# Shaping a helical minibinder against fructose PTS transporter subunit IIA

This site on fructose PTS transporter subunit IIA posed a problem of mixed chemistry: exposed hydrophobic side chains lay among charged residues and loop backbone. A binder had to cover nonpolar surface while compensating any polar groups it removed from water.

Target sequence: MLISKKLINMNIQADNKNGIIDQLAILANADSRLNDLDTFRQAVYDREAEVSTSLGYSVAVPHGKTDAVREPFVCFAKSTKGVMWNKQLVHLVFMIGVPLDAEGNDYLNILANIARNIMNEEFRDDLFKTTDKNQVINIINNGEKEG

Starting binder: MREEIEEKLEKLLKNGIQFIKIIYSVFVEDVKDEKIREKAEKVYEKAEAKIRKKYEKVREKGDDEDSVEKFKEYLEAMIEILESELSDLLDEER

This is the structural model for those sequences.
Amino acid sequence: MLISKKLINMNIQADNKNGIIDQLAILANADSRLNDLDTFRQAVYDREAEVSTSLGYSVAVPHGKTDAVREPFVCFAKSTKGVMWNKQLVHLVFMIGVPLDAEGNDYLNILANIARNIMNEEFRDDLFKTTDKNQVINIINNGEKEG
Amino acid sequence: MREEIEEKLEKLLKNGIQFIKIIYSVFVEDVKDEKIREKAEKVYEKAEAKIRKKYEKVREKGDDEDSVEKFKEYLEAMIEILESELSDLLDEER
Repeated sequence: MLISKKLINMNIQADNKNGIIDQLAILANADSRLNDLDTFRQAVYDREAEVSTSLGYSVAVPHGKTDAVREPFVCFAKSTKGVMWNKQLVHLVFMIGVPLDAEGNDYLNILANIARNIMNEEFRDDLFKTTDKNQVINIINNGEKEG
Repeated sequence: MREEIEEKLEKLLKNGIQFIKIIYSVFVEDVKDEKIREKAEKVYEKAEAKIRKKYEKVREKGDDEDSVEKFKEYLEAMIEILESELSDLLDEER
């Protein structure tokens, strides 16, 4: 499963984007998705520095492909106050990790699906409204068929 | 009303361009074959050009929410096409 309740933070608080990345990486590590927490965090930092992953709609998608990832995952975080992400205020974060030996098609597919769902106002509104991690999982899993 | 529609269209364009940029950057990270990278760059550049051309066409004629929704649907389709074409190129590298 790409996402589980252990990978969800319903009201994350941090001073900056790296604080969000750190907290979500800790969740991924606790859910046994990582071989090496520090290596994964650095991979995501490096990737974000090359091309910022803020997408508009108050969303960011930080991500990394590295052998520090044991199994593919998606973390989700919601920030009521928001966090500045390269001069954009971000309230929803999807952090993606894939193993270095993952098929590139799987990595592209995960990103493309998230990108298409984020463009859907209903998808964003449902995530903002919900207070239940199970419902977050349902919204994310069902987004593929609703579009 | 026209200013509101134009703002929505411009936001969709900026977000759409950023989406395909991120998808393309993930592909480039995975690809070692220079010939495949050259093909992918052409696919990406064509996708961006098509999106910008569609934006200008919609902006010139569009003055309602239906135009915004149609451009959004176009962007969703272009993201799917880009992902599919890049995925095909990854299969060629193997």

Every structure and binding outcome here was computed, not measured.

The 94-residue binder used helices 1 and 3 to cover a target patch that included L55, L108, A112 and M119. Each round tested substitutions on the incumbent, the best design so far, and only improvements were carried forward. Below, residues belong to the binder unless marked as the target's.

## Round 1: I23K+E29S

I23 rested on target A112, and E29 formed a salt bridge with target R47. Together the substitutions were predicted to disfavor binding strongly. No reliable binding arrangement emerged; burying a charge, losing the bridge, or both may have been responsible.

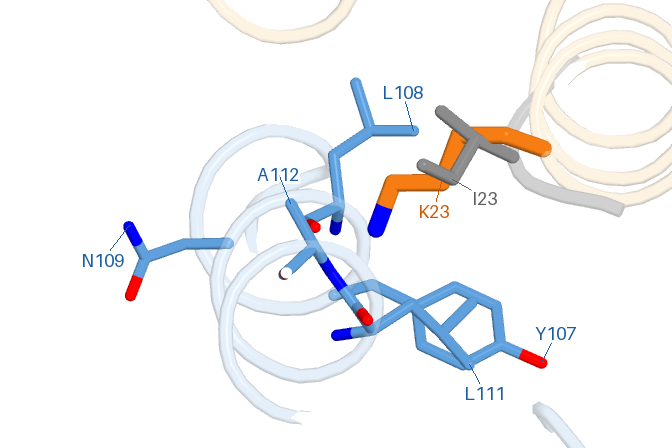
I23K overlaid on the earlier pose, with the old side chain gray, the new one orange and target residues, including L108, L111 and A112, blue. These views use one predicted model apiece and draw its polar contacts as dashes; the text follows the consensus of the predictions, so the two can differ.

## Round 2: E76Q+L90I

E76 touched target M119, while L90 touched target G104 and N105. With both substitutions in place, predicted binding rose, and this became the incumbent. Q76 hydrogen-bonded to the target's N120 and R116 backbone, and I90 added target L108. An amide can donate hydrogen bonds that a carboxylate cannot, which plausibly contributed.

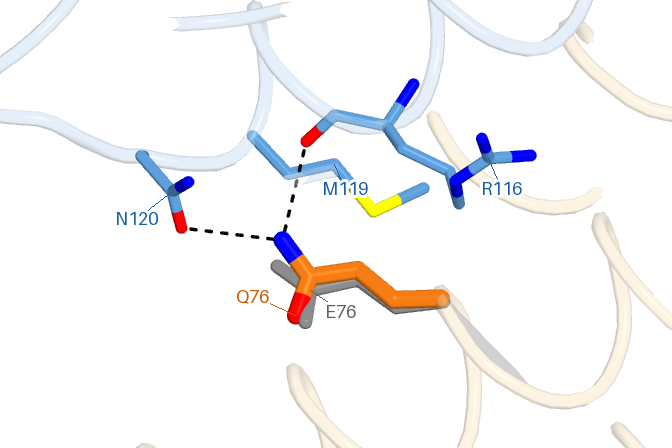
E76Q beside target R116, M119 and N120.

## Round 3: I22A+S87G

I22 lay against target T53 and L55, and S87 against target N105. The computed call was no appreciable difference. Both smaller residues made only glancing contacts, suggesting that neither original side chain was essential.

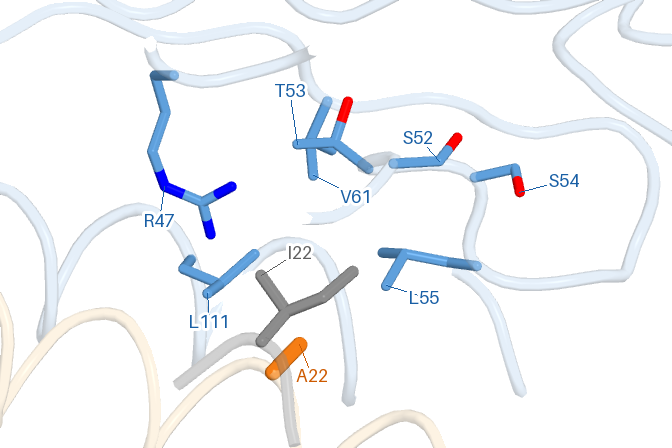
I22A near target T53, L55 and L111.

## Round 4: F19I+E80K

F19 contacted target L55, Y57, A115 and M119, whereas E80 only grazed target R116. When the pair was introduced, the modelled complex was tighter, giving a new incumbent. I19 kept all those contacts except target Y57, and K80 settled against target R116. A better aliphatic fit or lysine's added packing could explain the gain.

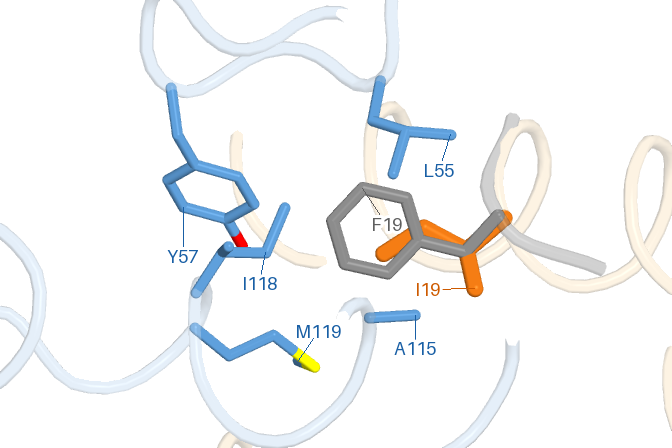
F19I among target L55, Y57, A115 and M119.

## Round 5: Q18R+V26D

Q18 hydrogen-bonded to the target's S54 backbone, and V26 sat among target H63, Y107, L108 and L111. The substitutions had a roughly neutral influence on predicted binding. R18 bonded to the target backbone at S52 and S54. D26 bridged to target R47 and hydrogen-bonded to target H63 and Y107, perhaps offsetting the lost leucine contacts and E29's lost salt bridge.

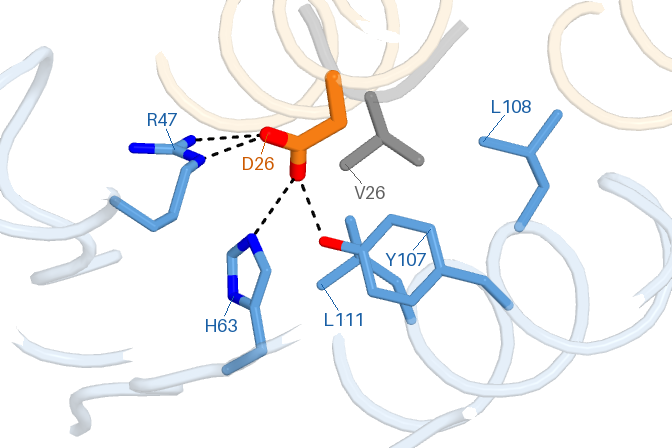
V26D with target R47, H63 and Y107.

## Round 6: L12I+N15H+D30K+R94K

L12 grazed target Y57 and M119, N15 touched target Y57, and D30 and R94 formed salt bridges with target K65 and E103, respectively. With these substitutions, predicted binding fell sharply. I12, H15 and K94 largely preserved their contacts, but K30 put a positive charge near target K65, making repulsion the likeliest cause.

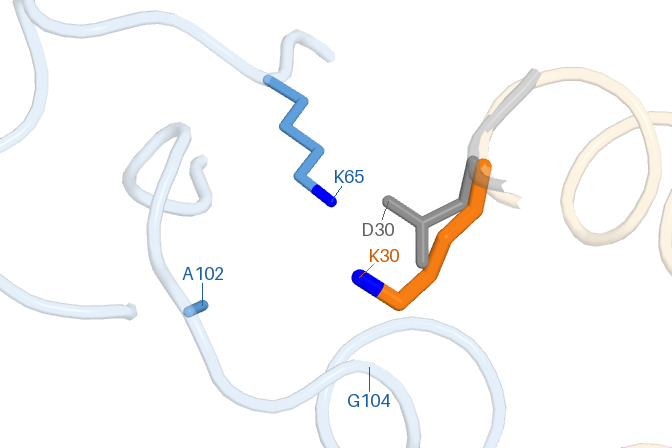
D30K near target K65 and G104.

## Round 7: I23T+L75I+E83L+R94S

I23 contacted target L111 and A112, L75 target M119, E83 target L108, N109 and A112, and R94 target E103. The predicted verdict was much worse. I75 kept its contact, but T23 and L83 both lost target A112, and S94 disengaged. A smaller, more polar residue at 23 may have loosened the hydrophobic center.

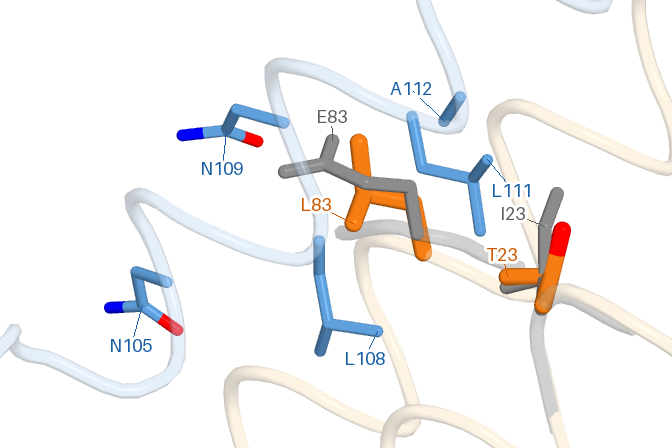
E83L+I23T around target L108, N109, L111 and A112.

## Round 8: E29V+Q76I

E29 paired with target R47, and Q76 hydrogen-bonded to the target's N120 and R116 backbone. Once both were replaced, the complex was predicted to be weaker. V29 found no lasting partner, and I76 retained packing without hydrogen bonds. Either polar loss could have mattered.

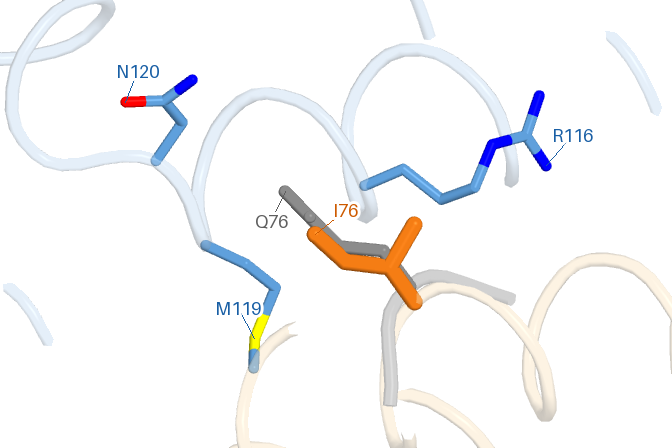
Q76I beside target R116, M119 and N120.

## Round 9: I23T+V26F+E29P+R94Y

I23 and V26 shared the surface around target L111, while E29 and R94 bridged to target R47 and E103. This combination heavily disfavored modelled binding. F26 kept valine's partners, but T23 made only faint contact and both salt bridges vanished. Threonine was again a suspect, and proline may also have strained helix 1.

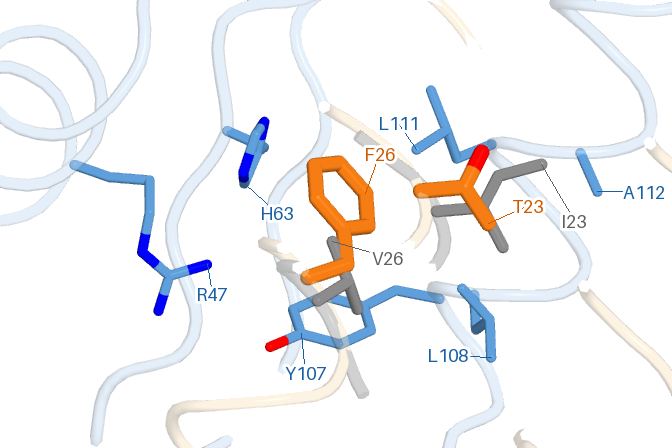
V26F+I23T near target H63, Y107, L108 and L111.

## Round 10: Q18L+S87H

Q18 bonded to the target's S54 backbone, and S87 touched target N105. With the pair in place, computed binding dropped steeply. H87 gained a hydrogen bond to target N105, while I90 lost packing nearby. Leucine could not reproduce glutamine's backbone bond, a plausible part of the cost.

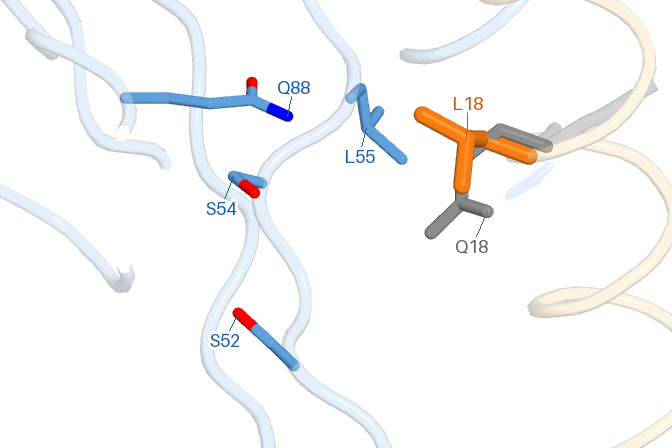
Q18L beside target S52, S54 and L55.

## Round 11: K72R+E83V+I90P+R94A

K72 engaged target M119 and N120, E83 and I90 flanked target L108, and R94 paired with target E103. The prediction came out about even. R72 preserved lysine's interactions, V83 made light contact, and P90 and A94 made no steady ones. The binder's C-terminal contacts therefore seemed dispensable.

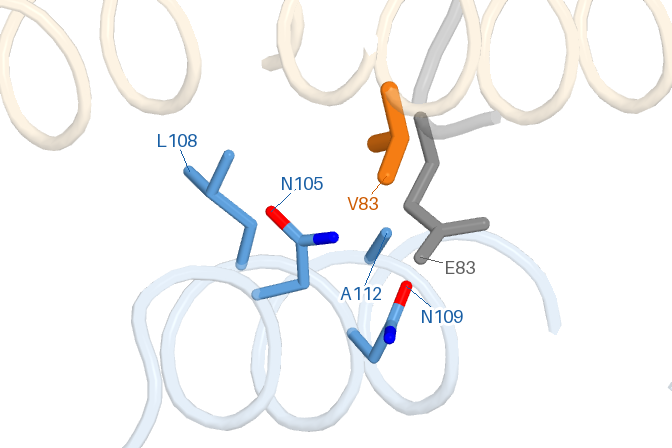
E83V near target L108, N109 and A112.

## Round 12: I22V+I23L+V26D+K72R

I22, I23 and V26 surrounded target L111, and K72 engaged target M119 and N120. When these substitutions were introduced, modelled affinity was essentially unchanged. L23 and R72 kept their partners, and V22's backbone bonded to target R47. D26 again took over that arginine's salt bridge from E29, apparently an even exchange.

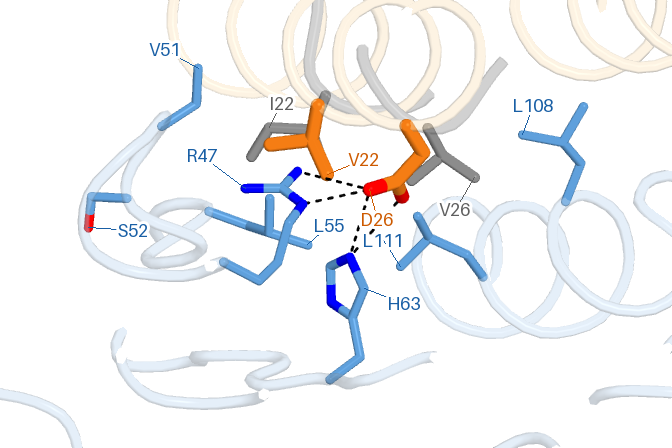
I22V+V26D with target R47, L55, H63 and L111.

## Round 13: I22N+L75I+E83I+D91E

I22 touched target T53, L55 and L111, and L75 target M119. E83 met target L108, N109 and A112, and D91 bonded to target N105. The set was predicted to disfavor binding. N22 gained hydrogen bonds to the target's R47 and S52 backbone, I75 and I83 kept most packing, and E91 disengaged. The new bonds may not have repaid the cost of desolvating asparagine.

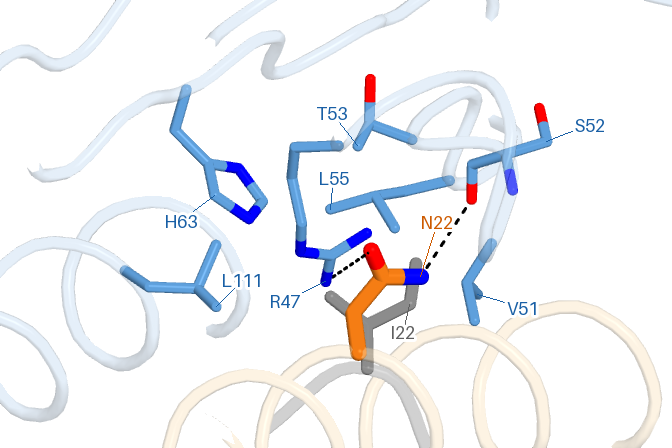
I22N near target R47, S52 and L55.

## Round 14: I23L+F27L

I23 lay on target L111 and A112, and F27 on target L108. With both leucines in place, predicted binding stayed about level. L27 lost steady contact, but L23 covered target L108 and A112, possibly compensating.

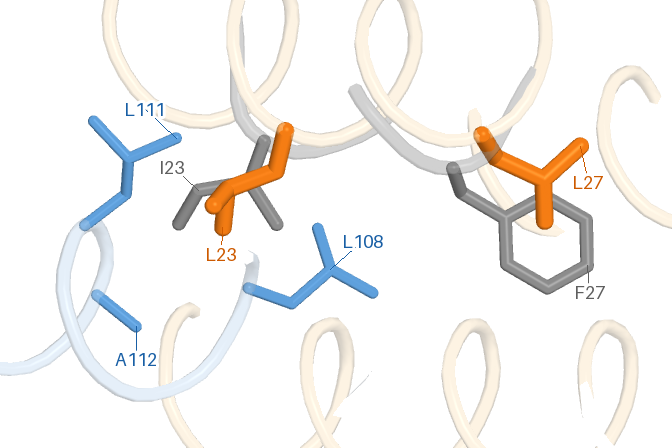
I23L+F27L beside target L108, L111 and A112.

## Round 15: Q18L+I19V+I22L+Q76E

Q18 and Q76 hydrogen-bonded to the target backbone, while I19 and I22 shared target L55. The computed call was far worse. Both backbone bonds disappeared, as did the bonds from positions 72 and 76 to target N120. V19 lost target L55, and L22 reached target V61. The polar losses offered an explanation consistent with rounds 8 and 10.

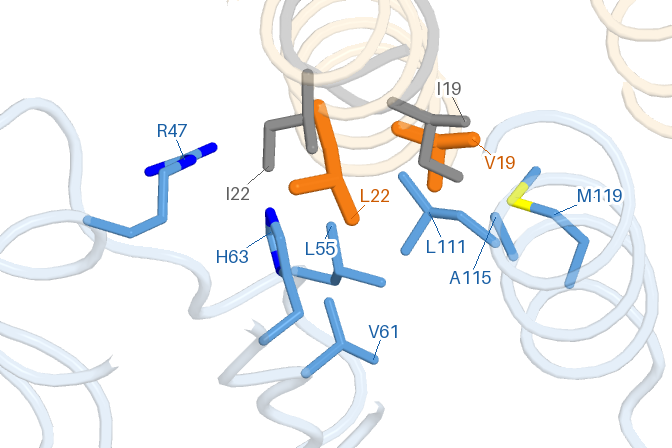
I22L+I19V among target L55, V61, A115 and M119.

## Round 16: K72R+L86A

K72 touched target M119 and bonded to target N120, while L86 only brushed target L108. When both were changed, the modelled complex was weaker. R72 lost the hydrogen bond, and A86 remained marginal. Because K72R had appeared in two neutral rounds, L86A may have removed internal support, though the contacts did not settle this.

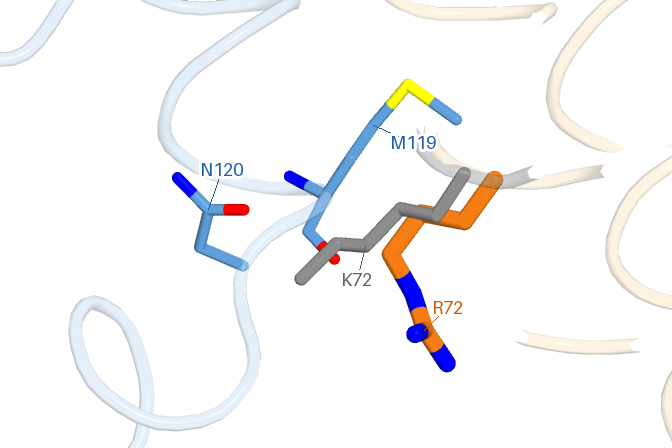
K72R beside target M119 and N120.

## Round 17: I22V+F27A+D30F+D91I

I22 touched target T53, L55 and L111, and F27 target L108. D30 paired with target K65, and D91 bonded to target N105. Together the substitutions favored predicted binding and entered the incumbent. F30 spread across target K65, G104 and Y107. V22 lost target L111, but A27 and I91 retained their partners, and I23 reached target L108. Broader aromatic coverage, perhaps helped by smaller neighbors, may have outweighed the lost polar bonds.

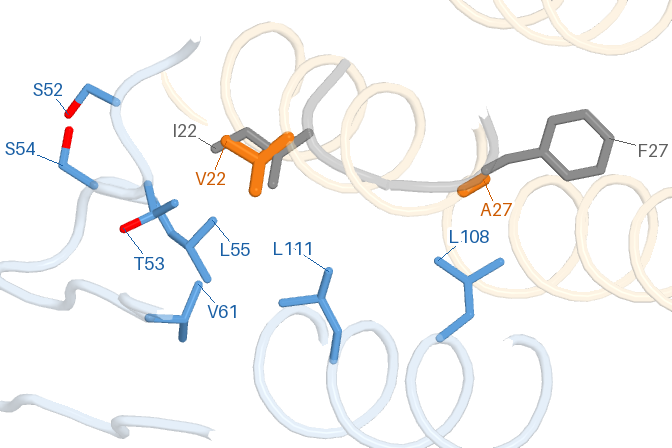
I22V+F27A near target T53, L55 and L108.

## Round 18: S25T+I79V

S25 bonded to target R47 and touched target V51, while I79 rested on target A112 and R116. With these substitutions, expected binding held roughly steady. Both new residues kept the same partners, as their similar chemistry would suggest.

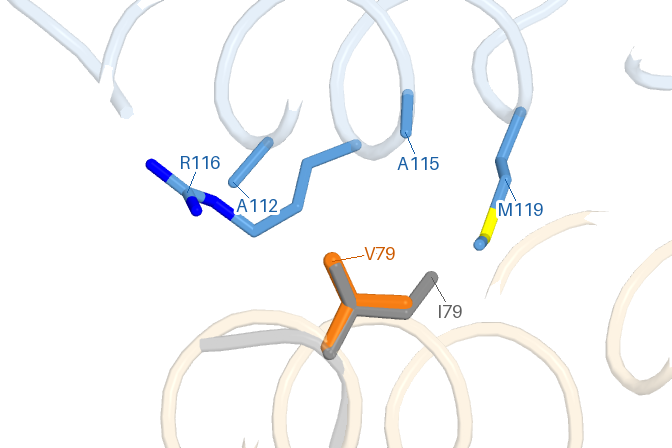
I79V beside target A112 and R116.

## What this target wants from a binder

The best design came from round 17 and was predicted to bind far better than the start, with a confidently modelled interface. It carried F19I+I22V+F27A+D30F+E76Q+E80K+L90I+D91I.

Final binder: MREEIEEKLEKLLKNGIQIIKVIYSVAVEFVKDEKIREKAEKVYEKAEAKIRKKYEKVREKGDDEDSVEKFKEYLQAMIKILESELSDLIIEER

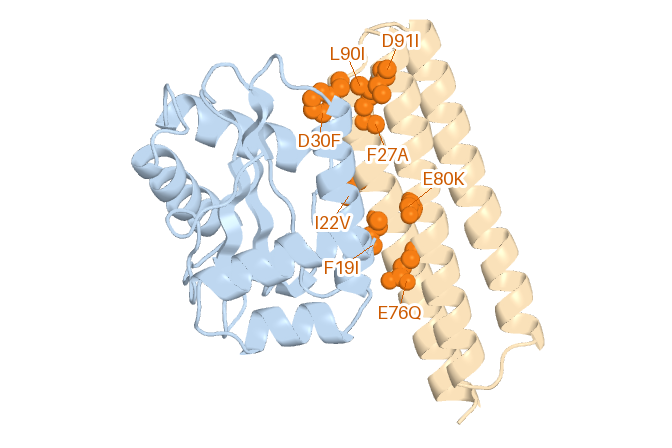
The final complex, with the target pale blue, the binder pale orange and side chains that differ from the start as orange spheres.

Because substitutions always came in groups, preferences at single positions remain inferences. The predictions favored a hydrophobic face on helix 1: isoleucine at 19 and a compact residue such as valine at 22 against target L55, isoleucine or leucine at 23 over target A112, and phenylalanine at 30 across target K65 and Y107. On helix 3, L75 and I79 extended that face toward target M119 and R116.

Around it, the predictions favored hydrogen-bond donors: glutamine or arginine at 18 for the target's S54 backbone, and glutamine at 76 for the target's N120 and R116 backbone. They also favored keeping a carboxylate near target R47, supplied by E29 or D26. Position 27 and the C-terminal end tolerated more variety.

The predictions argued against lysine or threonine at 23, asparagine at 22, positive charge at 30, leucine at 18, glutamate or isoleucine at 76 and, tentatively, trimming L86 to alanine.